Target, a CheW-like domain-containing protein from unclassified Nitrospirota: MIKKASESQFMIFRILDKLFGIKLTEAVEIISPSRIREIPLSYFYVKGIMDYRGYYLPIMSLRRRFSLDDPIDGEKFILVVNADERFGFTIDEVMGIAAVSDDKIEPSPPKVMGISSKFVTGLIKHDERQAVILDVNLLFTTQSRIQLAL

Starting nanobody (VHH): QVQLQESGGGLVQAGGSLRLSCAASERITSFSTMGWFRQAPGREREFLAQILTSHGVTYYAESVKDRTTISRDNAKNTVYLEMNNLNADDTGIYFCAAQNGYSLGRESAFDYWGQGTQVTVSS

Co-folded model of the target and the binder:
């Protein structure tokens, strides 16, 4: 009997025309954006802080983090994540949950969709589209943590 | 055929809390998401909360997020809604719904609906 390979689950979401994912265990909640208060002198990809269940939640823009187009429309939801630190980032749409055998997770080339592989843990297929799996802890670099030290 | 049955409605005092249950006729993990809506007299049906049934990620309407919790118990095929600090504006019929998709907060995306349970908040 062949032992079942390890399987990973990802929350798949869309930003612009691109699909991304994070480990499902890192996803906490999806919320509607509300008033985001800017933090003075923050990096361009930091949108600010938002009141979240009695706490201040740092909000980042992955569009800006990855130097993607940043039109006014979209960004309908915030995905709250809990990894080394809790933060949120804007997304355009939830696309589903993918359960993928670990041997089907492809390594990233140095860049994928214009995004450096340093943020990427792997690539998968979701509904015949490529999805870029992100390491949420690497979105919080030393510089980002200094900016969001609340 | 999929059936959703709400329970736990009734008369509640203002400032009090409620806990509604939605029992499904099949495993709740066979749906992508389940959620709660309500309809006050003379108003359109309003989204309250939604949960991804296999994992437990939640999504809440802004107007109720600070006093509302959606949860699930897979063993009982049941989704729950808890709401605290009730006021008269919370009076209405509360509906459980299920969706085979991941559209968030959009009533027309929900395929299956319960009959509803009345909640009345008195002062």
């Amino acid at each position: 009997m062949i032992k079942k390979a390890s399987e990973s689950q990802f929350m798949i979401f869309r930003i612009l025309d691109k699909l991304f994912g994070i480990k499902l265990t890192e996803a906490v909640e999806i919320i509607s954006p509300s008033r985001i208060r800017e933090i003075p002198l923050s990096y361009f990809y930091v949108k600010g802080i938002m009141d979240y269940r009695g706490y201040y939640l740092p909000i980042m823009s992955l569009r800006r983090r990855f130097s993607l187009d940043d039109p006014i429309d979209g960004e309908k939801f915030i995905l709250v994540v809990n990894a080394d630190e809790r933060f949120g980032f804007t997304i355009d749409e939830v696309m589903g949950i993918a359960a993928v055998s670990d041997d089907k997770i492809e390594p990233s080339p140095p860049k994928v969709m214009g995004i450096s592989s340093k943020f990427v843990t792997g690539l998968i297929k979701h509904d015949e589209r490529q999805a870029v799996i992100l390491d949420v802890n690497l979105l919080f670099t030393t510089q980002s943590r200094i900016q969001l030290a609340l | 055929q999929v059936q959703l049955q709400e329970s736990g409605g009734g008369l509640v005092q203002a400032g009090g809390s409620l806990r509604l249950s939605c029992a499904a006729s099949e495993r709740i993990t066979s749906f992508s998401t389940m959620g709660w809506f309500r309809q006050a007299p003379g108003r359109e049906r309003e989204f309250l909360a939604q949960i991804l049934t296999s994992h437990g990620v939640t999504y809440y309407a802004e107007s109720v997020k600070d006093r509302t919790t959606i949860s699930r118990d897979n063993a009982k095929n049941t989704v729950y809604l808890e709401m605290n600090n009730l006021n008269a504006d919370d009076t209405g019929i509360y509906f459980c719904a299920a969706q085979n998709g991941y559209s968030l907060g959009r009533e027309s995306a929900f395929d299956y609906w319960g009959q509803g349970t009345q909640v009345t908040v008195s002062s």

The site was a largely hydrophobic surface formed mainly by target strands, including M11, V28 to I31, F77 and E93 to I97. In the binder's CDR2, L52 lay against target I97, H55 hydrogen-bonded to the L24 backbone, and V57, T58 and Y59 ran alongside the strand bearing I30. From CDR3, Y102 covered target V94, G96 and I97, while L104 met I30 and F77. Residues are numbered sequentially along each chain, not by an antibody scheme.

All structures and effects came from computation, and none was measured experimentally. Each mutant was compared with the template, the best design up to that point, which was initially the starting nanobody.

## Mutant 1

With T58L and Y59T, predicted binding was much weaker. In the template, T58 made a backbone-to-backbone hydrogen bond with target I30, and Y59 rested on I30, I31 and F77 while hydrogen-bonding to S32. The mutant could not be placed reliably. Threonine probably lacked the tyrosine's reach, although the swaps were not separated.

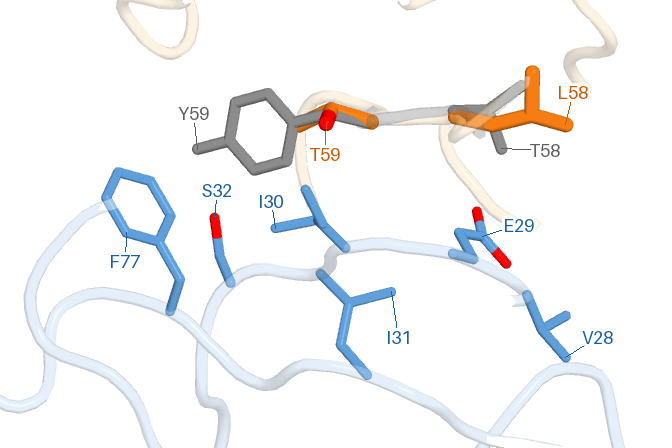
Y59T and T58L laid onto the template's pose near target I30, I31, S32 and F77, with old side chains gray, new ones orange and target residues blue. The close-ups each come from a single predicted structure, whose polar contacts are dashed; some don't hold up in repeat predictions, and the text doesn't count them.

## Mutant 2

Y102H reduced predicted binding. Histidine touched target M95 and G96 and hydrogen-bonded to the M95 backbone, but gave up the tyrosine's contacts with V94 and I97. Here the new bond apparently did not repay the lost hydrophobic packing.

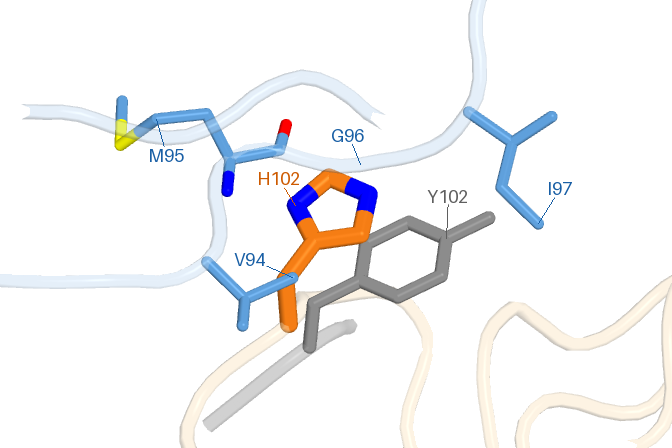
Y102H beside target V94 to I97.

## Mutant 3

T29S, S32N and V57I together left predicted binding unchanged, and the template was retained. Neither CDR1 position, 29 or 32, steadily engaged the target before or after. Isoleucine at 57 kept valine's contacts with target M11, E29 and I30, though not A27, suggesting room for a slightly larger branched side chain.

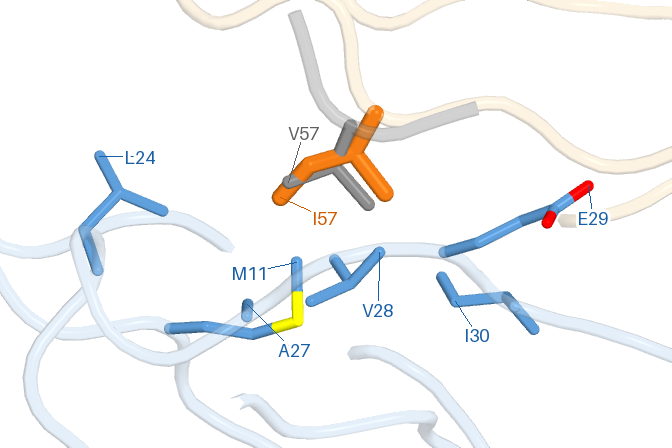
V57I near target M11, A27, E29 and I30.

## Mutant 4

The combination of S54P, Y59R and Y102R was far inferior by the score. S54 had only grazed target I97, whereas both tyrosines had covered hydrophobic patches. No dependable binding mode emerged. Charged arginines plausibly suited those patches poorly, and proline may also have strained CDR2.

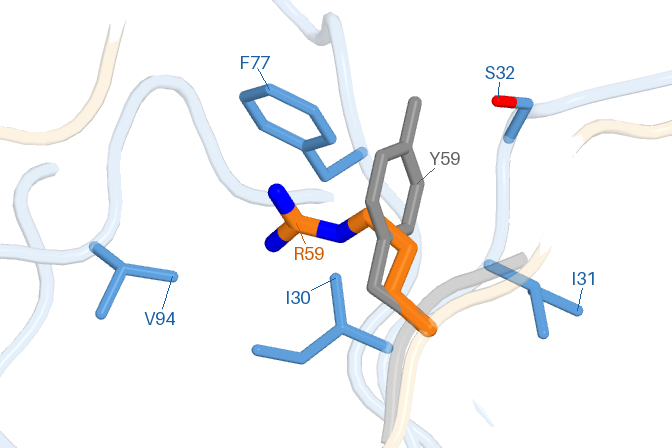
Y59R overlaid on the template's pose, with target I30, I31, S32 and F77.

## Mutant 5

H55Y, Y59Q and Y102R were jointly predicted to be very harmful. They replaced the residues contacting target L24, the I30 to S32 stretch and the V94 to I97 stretch, respectively. The resulting complex was too uncertain for new contacts to be read, and no single swap could be blamed.

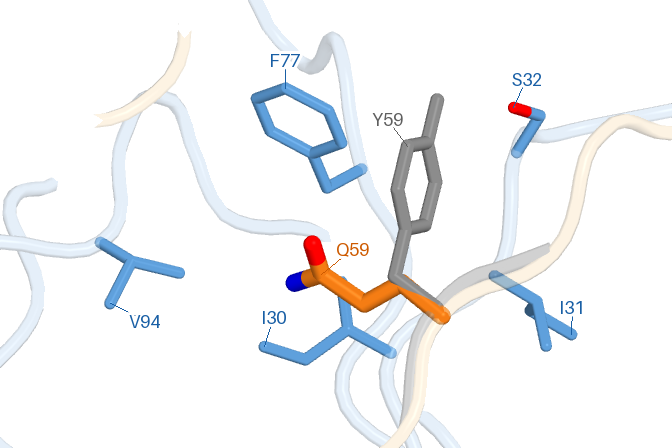
Y59Q overlaid on the template's pose, with target I30, I31, S32 and F77.

## Mutant 6

Predicted binding was weaker with Y102L. Leucine retained target V94 and G96 but missed I97, while binder H55 gained a contact with target T25. Hydrophobicity alone seemed insufficient to replace the longer, flat ring.

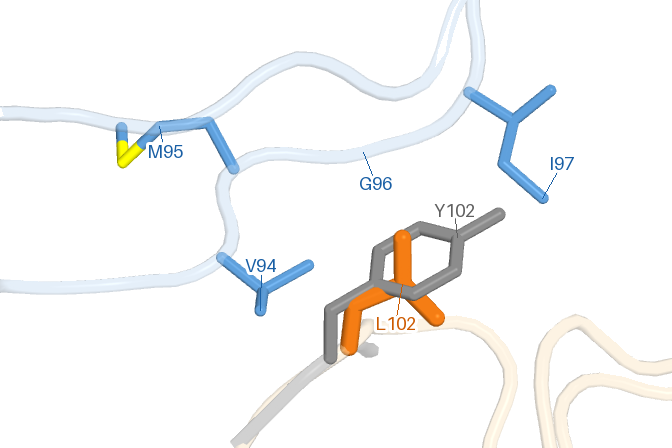
Y102L beside target V94 to I97.

## Mutant 7

Pairing H55F with Y102M greatly reduced predicted binding. The mutant had no trustworthy placement on the target. Phenylalanine cannot reproduce histidine's side-chain hydrogen bond to target L24, and flexible methionine lacks the ring that had covered V94, G96 and I97. Either change could have contributed.

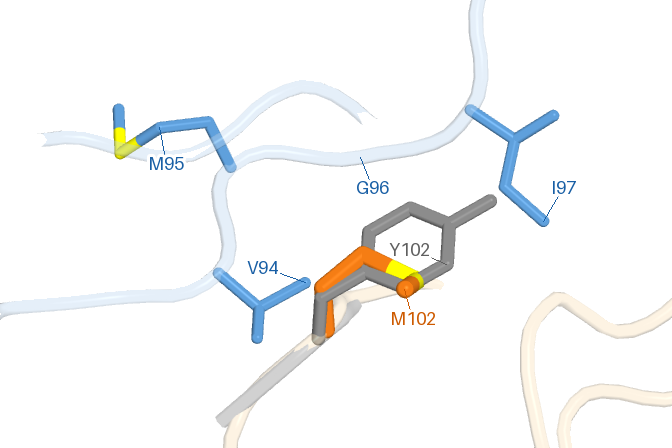
Y102M beside target V94 to I97.

## Mutant 8

S103G and R106K were predicted to be harmless, but brought no gain and were not kept. These CDR3 positions made no persistent target contact in either form, which probably explained the tolerance.

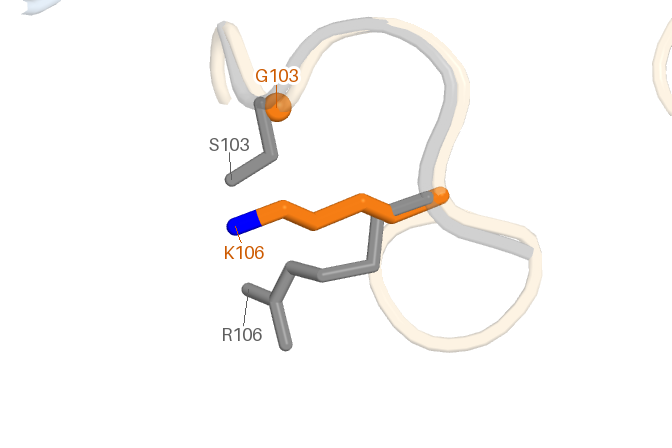
R106K and S103G, with no target residue close enough to be drawn.

## Mutant 9

The single swap Y102D made predicted binding far weaker, and the nanobody could no longer be positioned with confidence. A short, charged aspartate would cover little of target V94, G96 and I97, and would be costly to strip of water against so nonpolar a surface.

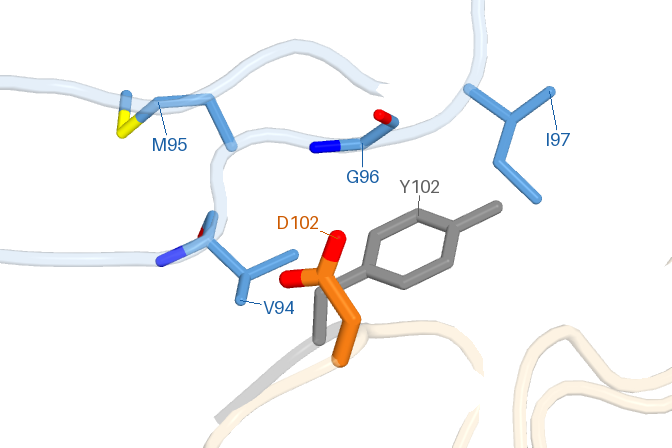
Y102D superimposed on the template's pose, beside target V94 to I97.

## Mutant 10

A mutant carrying L52F, T58W and Y102R was greatly inferior by the score. The original residues had engaged target I97, the I30 backbone and the patch around G96, but no reliable model showed what their replacements did. Charge at 102 or bulk at 58 may have interfered, and the individual effects remained unresolved.

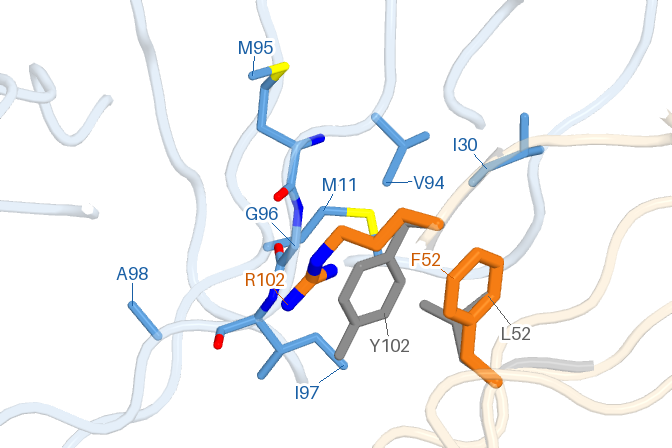
Y102R and L52F laid onto the template's pose, near target M11, I30 and V94 to I97.

## Mutant 11

Predicted binding was sharply reduced by L52Y, T58I and L104P. The bound arrangement became uncertain. Proline may have bent CDR3 and removed leucine's packing against target I30 and F77, but the CDR2 swaps, next to target I97 and I30, could equally have mattered.

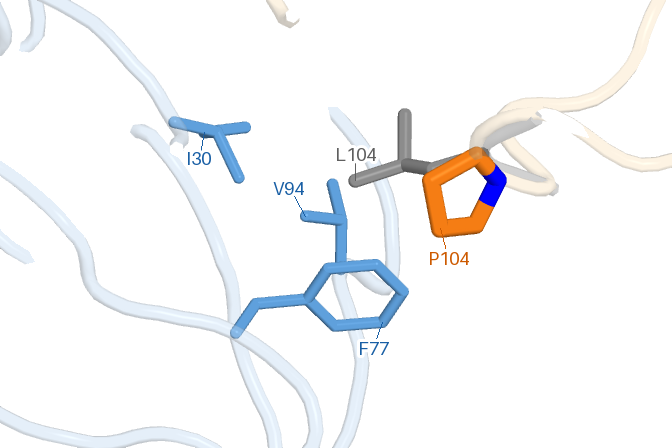
L104P superimposed on the template's pose, with target I30, F77 and V94.

## Mutant 12

T58A with Y102I gave much weaker predicted binding. Alanine preserved the main-chain hydrogen bond to target I30, which needs no particular side chain. Isoleucine, like leucine earlier, touched V94 and G96 but lost I97. These contacts did not fully explain the size of the drop.

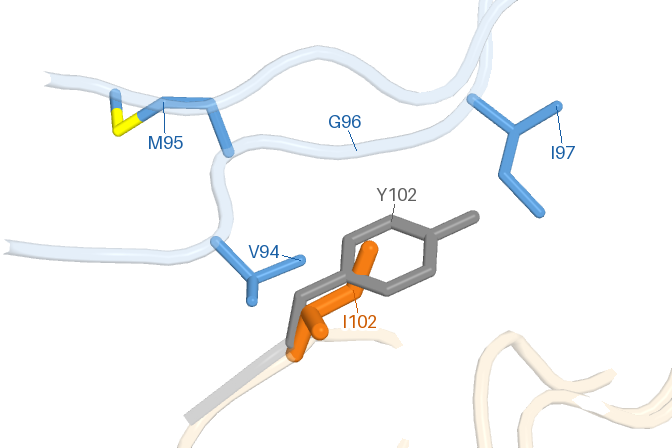
Y102I beside target V94 to I97.

## Mutant 13

L52F and V57I improved predicted binding, and this mutant became the template. Where L52 had touched only target I97, F52 also reached M11, I30 and V94. I57 held M11, E29 and I30 but not A27, and binder Y102 lost its contact with V94. Since V57I had appeared in a neutral mutant, the phenyl ring bridging the hydrophobic strands was the likelier contributor, though it was not tested alone.

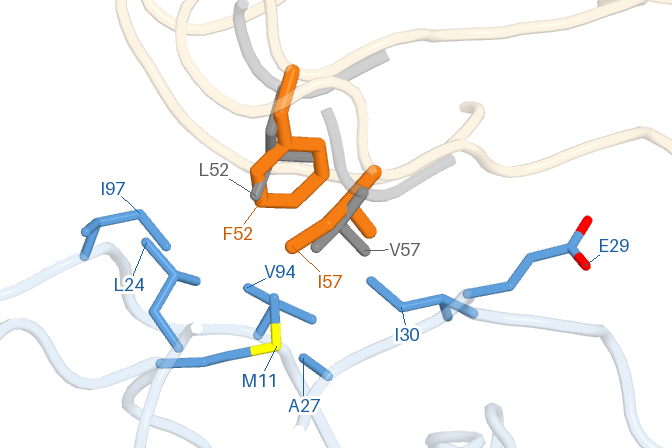
V57I and L52F among target M11, E29, I30, V94 and I97.

## Mutant 14

H55G was superior by the score and was carried forward. In the current template, histidine lay against target L24 and I97 without its original hydrogen bond, whereas glycine merely brushed L24. Elsewhere, binder I57, Y60 and Y102 picked up target A27, E29 and V94, respectively. Removing the side chain, or freeing the backbone, may have let the rest of the interface settle closer.

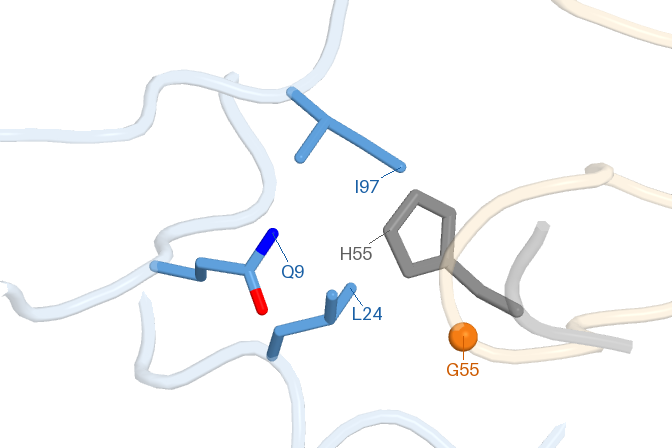
H55G near target Q9, L24 and I97.

## Mutant 15

F52W was predicted to be very harmful. Tryptophan kept target I30, V94 and I97 but lost M11, and binder Y102 again lost V94. The larger ring probably fitted poorly in a space that accommodated phenylalanine.

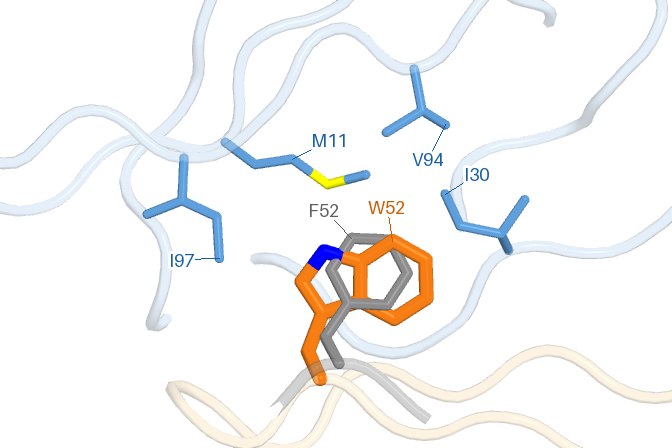
F52W among target M11, I30, V94 and I97.

## Mutant 16

With S54W, I57L and Y102F, predicted binding was greatly reduced. W54 met target Q9, where serine had skimmed L24 and I97. L57 added target V28 and F102 added M95, each retaining the earlier contacts. The contacts therefore did not explain the loss, and touching more residues did not guarantee a better design.

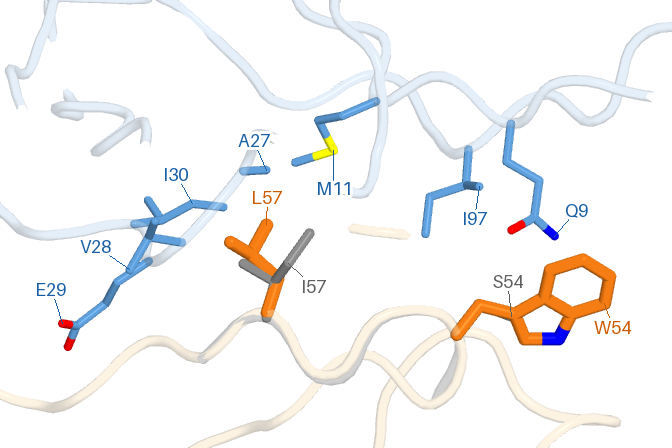
I57L and S54W near target Q9, M11, A27 to I30 and I97.

## Mutant 17

T58A, Y102H and S103E made predicted binding stronger, and all three were kept. A58 maintained the backbone bond to target I30. H102 gave up I97 but lay against V94, M95 and G96 and hydrogen-bonded to the V94 backbone. E103, like serine, made no lasting contact. Binder I57 gained target V28, and framework E62 gained target S32.

Y102H alone had been unfavorable on the starting template, where it lost V94 and bonded to M95 instead. The altered surroundings may have seated the histidine better, but no one swap could be credited.

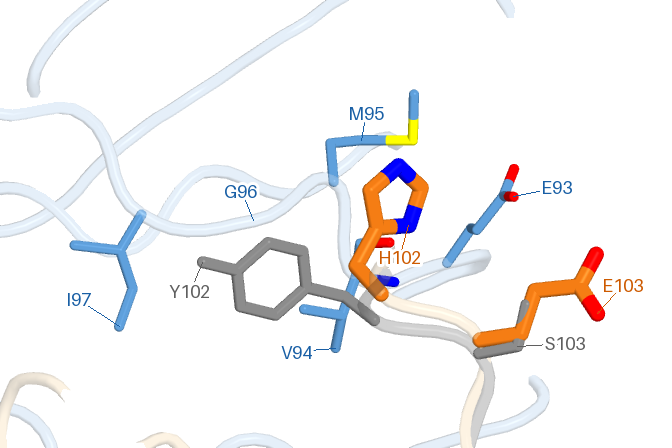
Y102H and S103E beside target E93 to I97.

## Resulting design

Mutant 17 was the best overall, far superior to the start by the score, with a confidently predicted interface. It carried L52F, H55G, V57I, T58A, Y102H and S103E.

Final sequence: QVQLQESGGGLVQAGGSLRLSCAASERITSFSTMGWFRQAPGREREFLAQIFTSGGIAYYAESVKDRTTISRDNAKNTVYLEMNNLNADDTGIYFCAAQNGHELGRESAFDYWGQGTQVTVSS

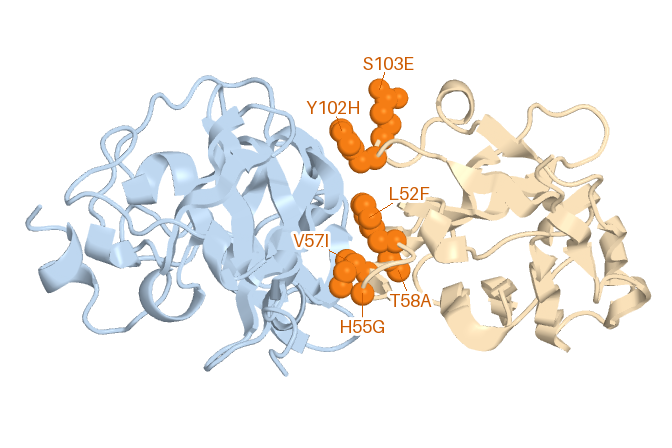
The final complex, with the target pale blue, the binder pale orange and side chains that differ from the start as orange spheres.

The predictions favored a binder that covered the target's hydrophobic strands and hydrogen-bonded to their exposed backbone. In CDR2, this meant phenylalanine at 52 over target M11, I30, V94 and I97, glycine at 55, a branched aliphatic residue at 57, and a small residue at 58 whose backbone paired with target I30. Binder Y59 and L104 covered target I30 and F77 and appeared worth keeping, although they were replaced only in combinations. Position 102 did best with a ring that reached target V94, either tyrosine or, in a suitable background, histidine.

The predictions disfavored tryptophan at 52 and aspartate or leucine at 102. Every combination containing arginine at 102 or a larger residue at 58 also fared poorly, while conservative swaps away from the interface offered no gain.